The nanobody studied here covered a largely hydrophobic surface of the FlgD Ig-like domain-containing protein from Candidatus Cloacimonas sp., centred on the last strand of the target and the short tail that follows it. All structures and binding changes described below came from a computational model assessing predicted interfaces, and none was measured.

Target sequence: MEKSAPVKLDIYNIKGQKVRSLADEVYTGRIHAIDWDAKDDHGRACSSGVYYLRVISGGMSSKHKMLLIK

Starting nanobody, numbered sequentially rather than by an antibody scheme: QVQLVESGGGPVEAGGSLRLSCAASGRITSNFVIAWFRQAPGKEREFLSVLLWSNGRTSIADSVKGRFTMSRDPAKITVYLQMNGLKPEDTAVYYCAALNLRPGSNVFAESGIKDWGQGTQVTVSS

Structure prediction before any mutation:
Amino acid sequence: MEKSAPVKLDIYNIKGQKVRSLADEVYTGRIHAIDWDAKDDHGRACSSGVYYLRVISGGMSSKHKMLLIK
Amino acid sequence: QVQLVESGGGPVEAGGSLRLSCAASGRITSNFVIAWFRQAPGKEREFLSVLLWSNGRTSIADSVKGRFTMSRDPAKITVYLQMNGLKPEDTAVYYCAALNLRPGSNVFAESGIKDWGQGTQVTVSS
């Protein structure tokens, strides 16, 4: 039985600034399957480099280092 | 698995230049990326640059942009990191790392990188 829960997914840069809020959706727990178009909340392309994905679900949060190449 | 071997590190005076090499072998797909990282004593590993093998496009971290460039030898699976204007704060062990991306993806978790080289030491004296 697979667990599903509503999640909030936010992308932060290395300065800790939120650059993108992804829509709340049911999430299966596969962090490396997150589909981010590499754009910030204003539709502008983000630079290649290090970002952090913050996952908030069920009162728990986690942060995952991500790399962007474009 | 991909095997990675770095070379070209060593001592250098401030303001000098070095060229690092990373030779890759093993299982290489069309979505292969290869990247340079560094780690100074007591600091977290720092991303420097990445190259997408299929088209040769590169991206360089802002902290070293203008001083470091990444390139490849298309005749063999080898990438280079050209480091100019070196400073004492560039002293670190430099690693190459590689993975095969998922189709259609340009974002990946650093924790998902399984293939790392042994590292090559760069020491910049003042």

In the starting complex, the binder's CDR3 ran alongside this strand and tail, with Glu110, Phe108 and Asn106 forming main-chain hydrogen bonds to target Lys65, Leu67 and Ile69, respectively. Binder Val107 lay against target Trp36, Met66 and Leu68. From the framework, Phe37 and Phe47 covered target Leu67, and Phe47 also reached target Val50.

## Candidate 1: L51D and I113V

The binder bearing L51D and I113V was predicted to underperform the current lead, at this stage the starting design, by a wide margin. Binder Leu51 in CDR2 had only grazed target Ile69, as had Ile113 in CDR3 with target Leu67, yet the variant could not be placed reliably. A charge at position 51 may have disturbed the nanobody itself, but the effects of the two substitutions could not be separated.

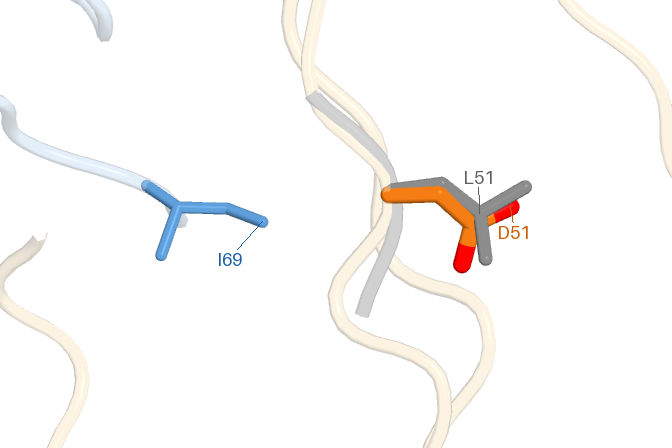
L51D is shown near target Ile69 with the variant laid onto the earlier pose, the old side chain in gray, the new one in orange and target residues in blue. Here and below, any dashes link polar atoms that lie close in one sampled model; the text goes by what most predictions agree on, which may be fewer bonds.

## Candidate 2: F108L

In comparison to the current lead, the binder carrying F108L showed a predicted loss of affinity. Binder Phe108 had engaged target Leu67 through both its main chain and its side chain, whereas the leucine variant yielded no dependable binding geometry. Leucine is also hydrophobic, so the size or flat shape of the ring probably mattered.

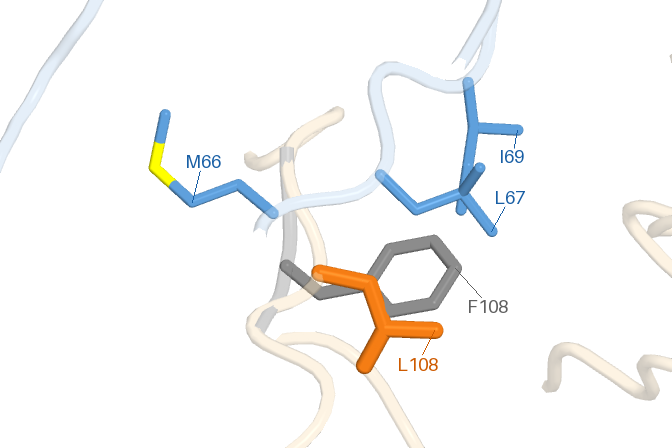
F108L is shown with target Met66, Leu67 and Ile69.

## Candidate 3: S59K and I113Y

Together, S59K and I113Y amounted to a severe downgrade in modelled binding. Binder Ser59 in CDR2 had sat at the fringe of target Ser48 and Ile69, and Ile113 at the fringe of target Leu67. With both enlarged, the position of the binder became uncertain. Crowding was plausible, although such faint original contacts did not explain the result.

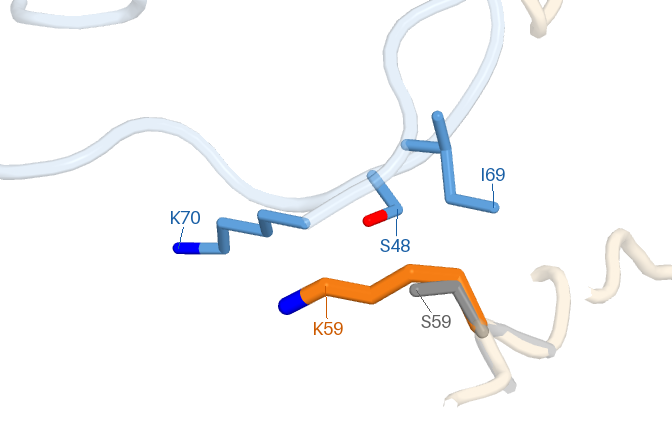
S59K is shown near target Ser48, Ile69 and Lys70, with the variant laid onto the earlier pose.

## Candidate 4: V50F and E110D

When the binder was modified through V50F and E110D, its predicted affinity fell steeply. The binder's own Val50, in CDR2, had rested on target Ile69, while Glu110 had formed a salt bridge with target Lys65 in addition to its main-chain bond. No trustworthy complex emerged for the variant. Phenylalanine may have been too bulky, or aspartate too short to reach the lysine comfortably.

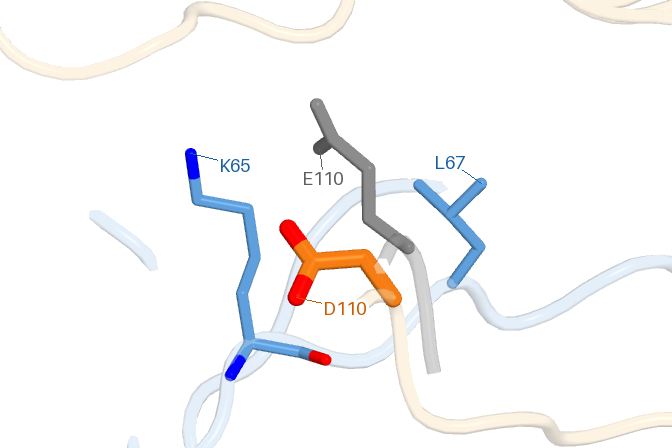
E110D is shown with target Lys65 and Leu67.

## Candidate 5: V33E

V33E greatly worsened computed binding. Binder Val33 in CDR1 had made only glancing contact with target Ile69, and the glutamate variant had no well-defined placement. A carboxylate beside a hydrophobic side chain can lose water without gaining a partner, which may explain the cost at so marginal a position.

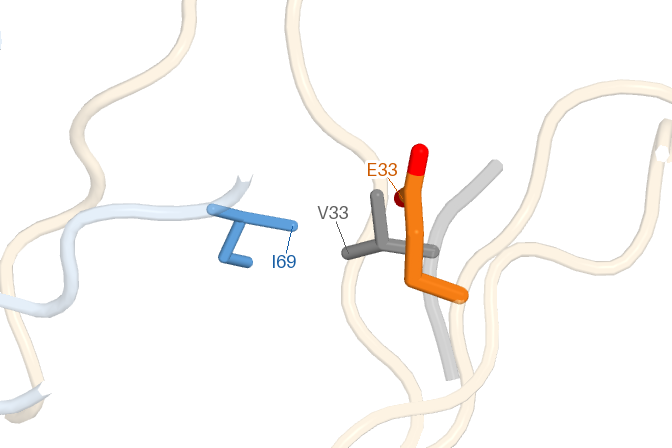
V33E is shown with target Ile69.

## Candidate 6: L52R

According to the prediction, the L52R variant bound the target better than the current lead, and it took over that role. Binder Leu52 in CDR2 had scarcely reached target Ile69. The arginine donated a hydrogen bond to the backbone of that residue and lay against target Lys70, while binder Ser59 settled onto target Ser48. A long hydrogen-bond donor appeared to suit the tail, whose backbone offered a partner that a leucine side chain could not use.

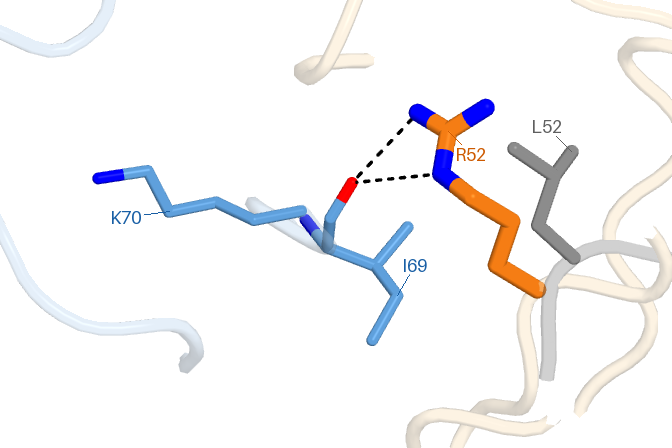
L52R is shown with target Ile69 and Lys70.

## Candidate 7: N55D and F108V

The binder bearing N55D and F108V was expected to underperform the new lead. Binder Asn55 in CDR2 had brushed target Lys70, but the aspartate made no lasting contact despite its complementary charge. Val108 kept the main-chain bond to target Leu67 and lost the side-chain packing.

Binder Leu101 gained contact with target Ile69, while binder Ser59, Asn106 and Ala109 disengaged from target Ser48, Lys70 and Met66, respectively. This suggested a general loosening, to which either substitution could have contributed.

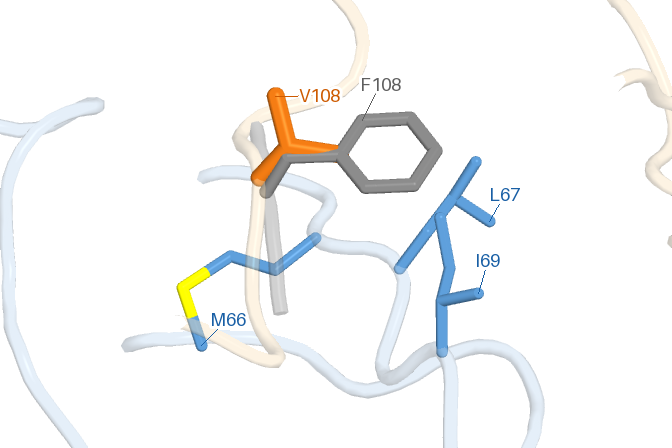
F108V is shown with target Met66, Leu67 and Ile69.

## Candidate 8: F108L

Relative to the current lead, the binder carrying F108L, now alongside Arg52, showed a large predicted loss of affinity. Leu108 preserved the bond and the packing with target Leu67 and also reached target Ile69. However, binder Asn106 no longer lay against target Lys70, and Ala109 left target Met66. The phenyl ring may therefore have helped to seat the neighbouring CDR3 residues.

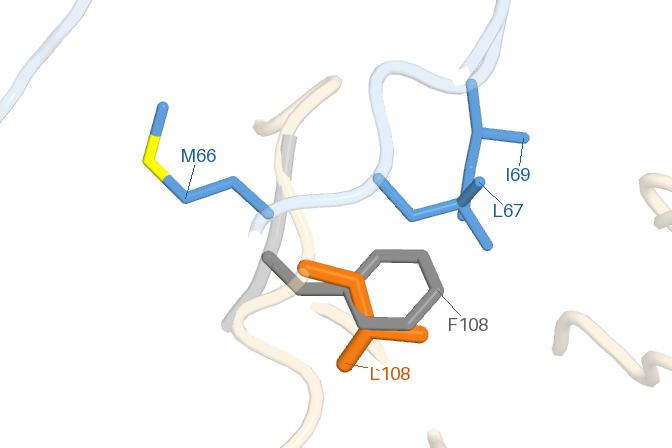
F108L is shown in the Arg52 background with target Met66, Leu67 and Ile69.

## Candidate 9: S59Y and F108V

The pairing of S59Y with F108V was a downgrade in predicted binding. Binder Tyr59 extended the contact with target Ser48 to target Gly49 and Val50. Val108 again retained only its main-chain bond to target Leu67, and binder Ala109 again lost target Met66. Wider coverage at the edge apparently failed to offset thinner packing at the centre, although the tyrosine was never assessed alone.

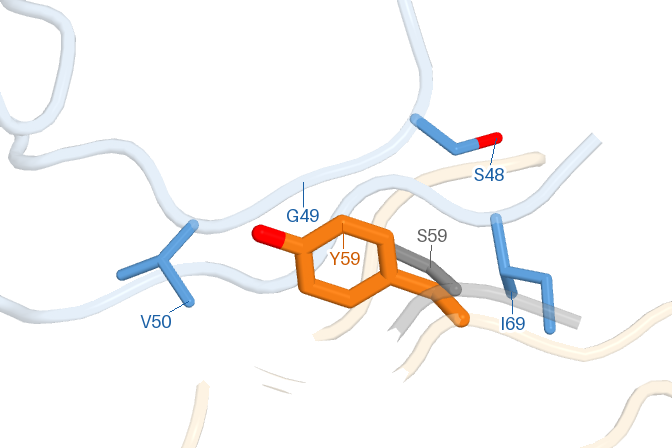
S59Y is shown with target Ser48, Gly49, Val50 and Ile69.

## Candidate 10: N106K and F108R

With N106K and F108R introduced, the expected affinity of the binder dropped sharply. Binder Asn106 had bonded to target Ile69 and rested on Lys70, and Phe108 had covered target Leu67. The variant produced no credible arrangement on the target. Added positive charge was probably ill suited to a hydrophobic stretch flanked by lysines, and the ring at position 108 had been removed as well.

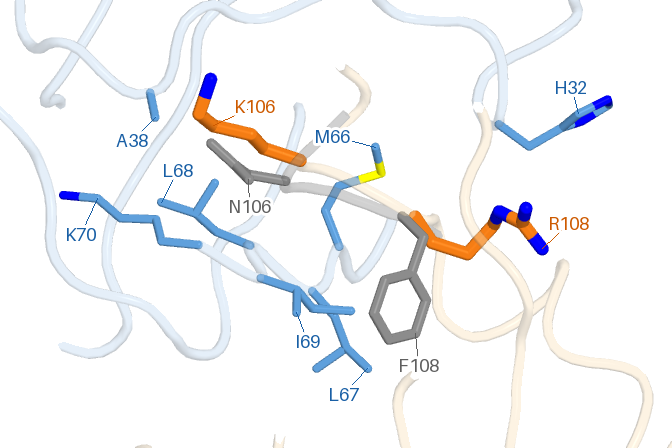
N106K and F108R are shown with the surrounding target residues, including Met66, Leu67, Leu68, Ile69 and Lys70.

## Candidate 11: A109F and G112A

A109F and G112A jointly improved modelled binding, and both were carried forward in the new lead. Binder Ala109 had rested only on target Met66, whereas the phenylalanine also reached target Ile31, His32, Leu53 and His64. Binder Gly112 had lacked a stable partner, and the alanine now lay against target His32.

The ring appeared to fill a hydrophobic recess between the strands and the short helical segment, which alanine was too small to occupy. Its broad contacts made it the likelier contributor, but neither substitution was isolated.

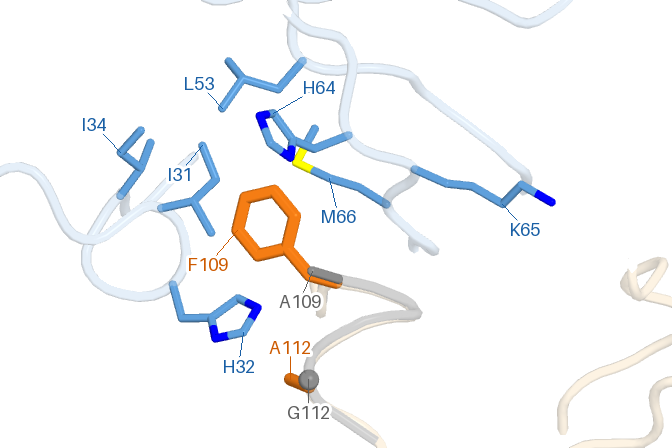
A109F and G112A are shown with nearby target residues, including Ile31, His32, Leu53, His64 and Met66.

## Candidate 12: N106D and S111I

By prediction, the variant with N106D and S111I bound about as well as the current lead, which was retained. Binder Asp106 kept the main-chain bond to target Ile69 and added packing on target Lys70, a contact that Asn106 did not make in this lead. Binder Ser111 had formed a hydrogen bond with target His32, which isoleucine replaced with nonpolar contact. The two changes may have cancelled, or each may have mattered little.

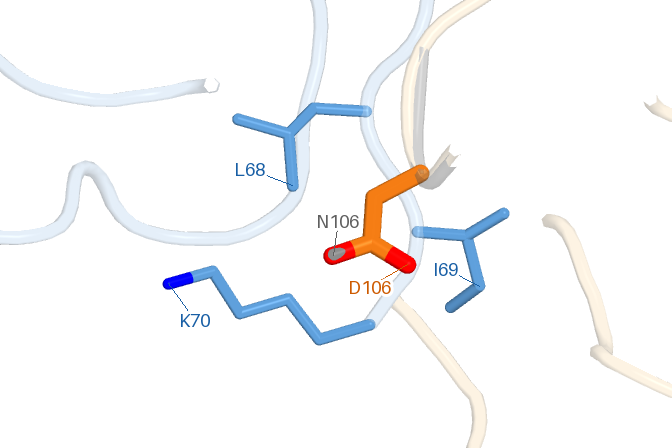
N106D is shown with target Leu68, Ile69 and Lys70.

## Candidate 13: T58L and E110W

The binder bearing T58L and E110W fell far short of the current lead in the computed comparison. Binder position 58 in CDR2 remained peripheral to target Ile69. Trp110 kept the main-chain bond to target Lys65 and spread over target Val50, Lys65 and Met66, but could not form the salt bridge. Framework Glu44 paired with the lysine instead, and binder Ser59 lost target Ser48. Aromatic bulk seemed a poor replacement for the well-placed glutamate, though a cost from T58L could not be excluded.

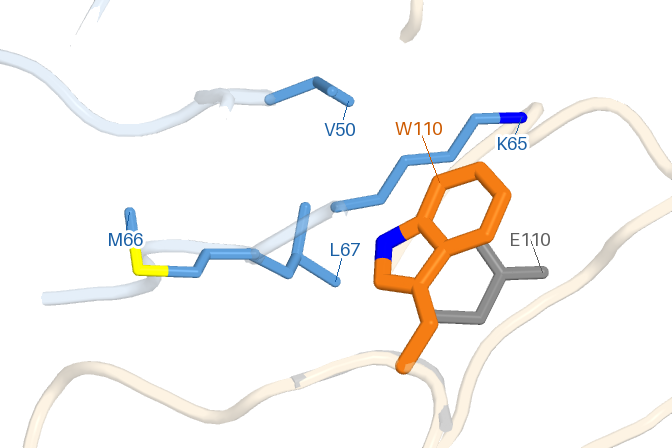
E110W is shown with target Val50, Lys65, Met66 and Leu67.

## Candidate 14: R57H and N106D

Against the current lead, the binder carrying R57H and N106D showed a predicted gain in affinity and became the new lead. Binder position 57 in CDR2 only skimmed target Ile69 and Lys70, whether as arginine or histidine. Asp106 again added contact with target Lys70 while keeping its bond to Ile69.

Both substitutions made the binder less positive near that lysine, which may have eased repulsion. Because N106D had brought no net gain when paired with S111I, the improvement could not be assigned to it alone.

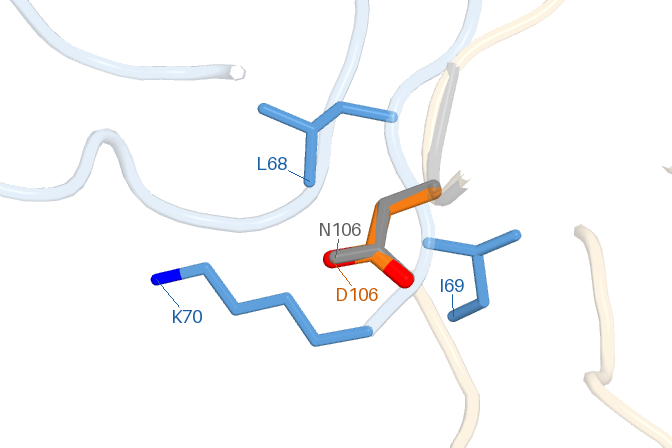
N106D, from the candidate also carrying R57H, is shown with target Leu68, Ile69 and Lys70.

## Candidate 15: F108W

F108W represented a downgrade in expected binding. Like the phenylalanine, binder Trp108 bonded to and packed against target Leu67. Framework Arg45 gained a hydrogen bond to target Lys65 involving the backbone, while binder Asn55 lost one to the backbone of target Lys70. The larger ring may have shifted the binder slightly, suggesting that aromatic character alone was insufficient here.

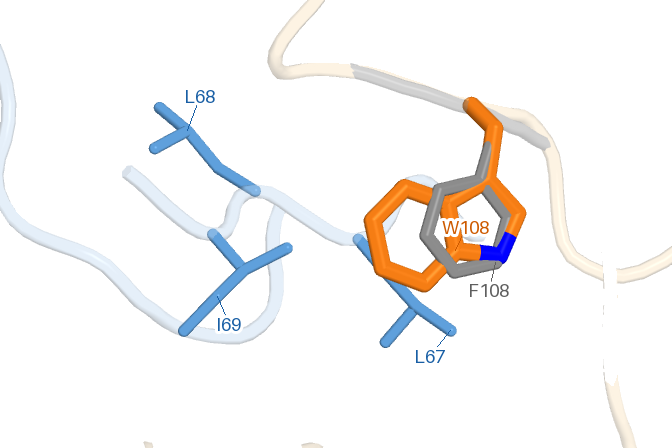
F108W is shown with target Leu67, Leu68 and Ile69.

## Candidate 16: F108L and A112G

The variant with F108L and A112G was predicted to bind worse than the current lead, which stayed in place. Binder Leu108 maintained both interactions with target Leu67, but neighbouring Val107 lost target Leu68. Reverting binder position 112 to glycine exchanged packing on target His32 for a hydrogen bond involving the backbone. Since F108L had already been unfavourable alone, this result did not establish the value of Ala112.

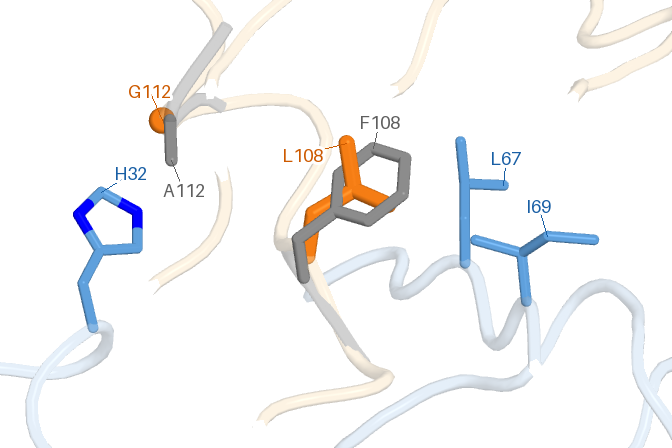
F108L and A112G are shown with target His32, Leu67 and Ile69.

## The final design and the preferences of the target

The best design overall was candidate 14, which had accumulated L52R, R57H, N106D, A109F and G112A. It was predicted to bind far better than the starting nanobody, and its interface was modelled with confidence.

Final sequence: QVQLVESGGGPVEAGGSLRLSCAASGRITSNFVIAWFRQAPGKEREFLSVLRWSNGHTSIADSVKGRFTMSRDPAKITVYLQMNGLKPEDTAVYYCAALNLRPGSDVFFESAIKDWGQGTQVTVSS

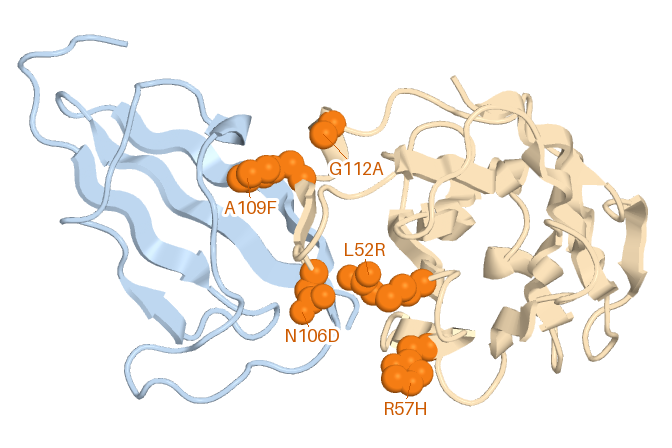
The whole final complex is shown with the target in pale blue, the binder in pale orange and the side chains that differ from the start as orange spheres.

The predictions favoured a CDR3 paired through its main chain with target Lys65, Leu67 and Ile69, with closely fitted hydrophobic side chains along it. Binder Val107 covered target Trp36, Ala38, Met66 and Leu68, and Phe109 occupied the recess beside target Leu53 and Met66. Over target Leu67, phenylalanine at position 108 was preferred to both leucine and tryptophan, and no variant with valine or arginine there matched its lead. Binder Phe47 and Val50 completed the nonpolar cover of target Leu67 and Ile69.

At the margins, the favoured design placed Glu110 against target Lys65, Asp106 beside target Lys70, and the hydrogen-bond donors Arg52 and Asn55 on the backbone of the tail. The small Ser111 and Ala112 met target His32. The predictions argued against replacing Phe108 or placing a negative charge at binder position 33. Less directly, because the evidence came from paired substitutions, they also disfavoured altering Glu110, introducing lysine at position 106, or disturbing Val50, Leu51 and Ile113.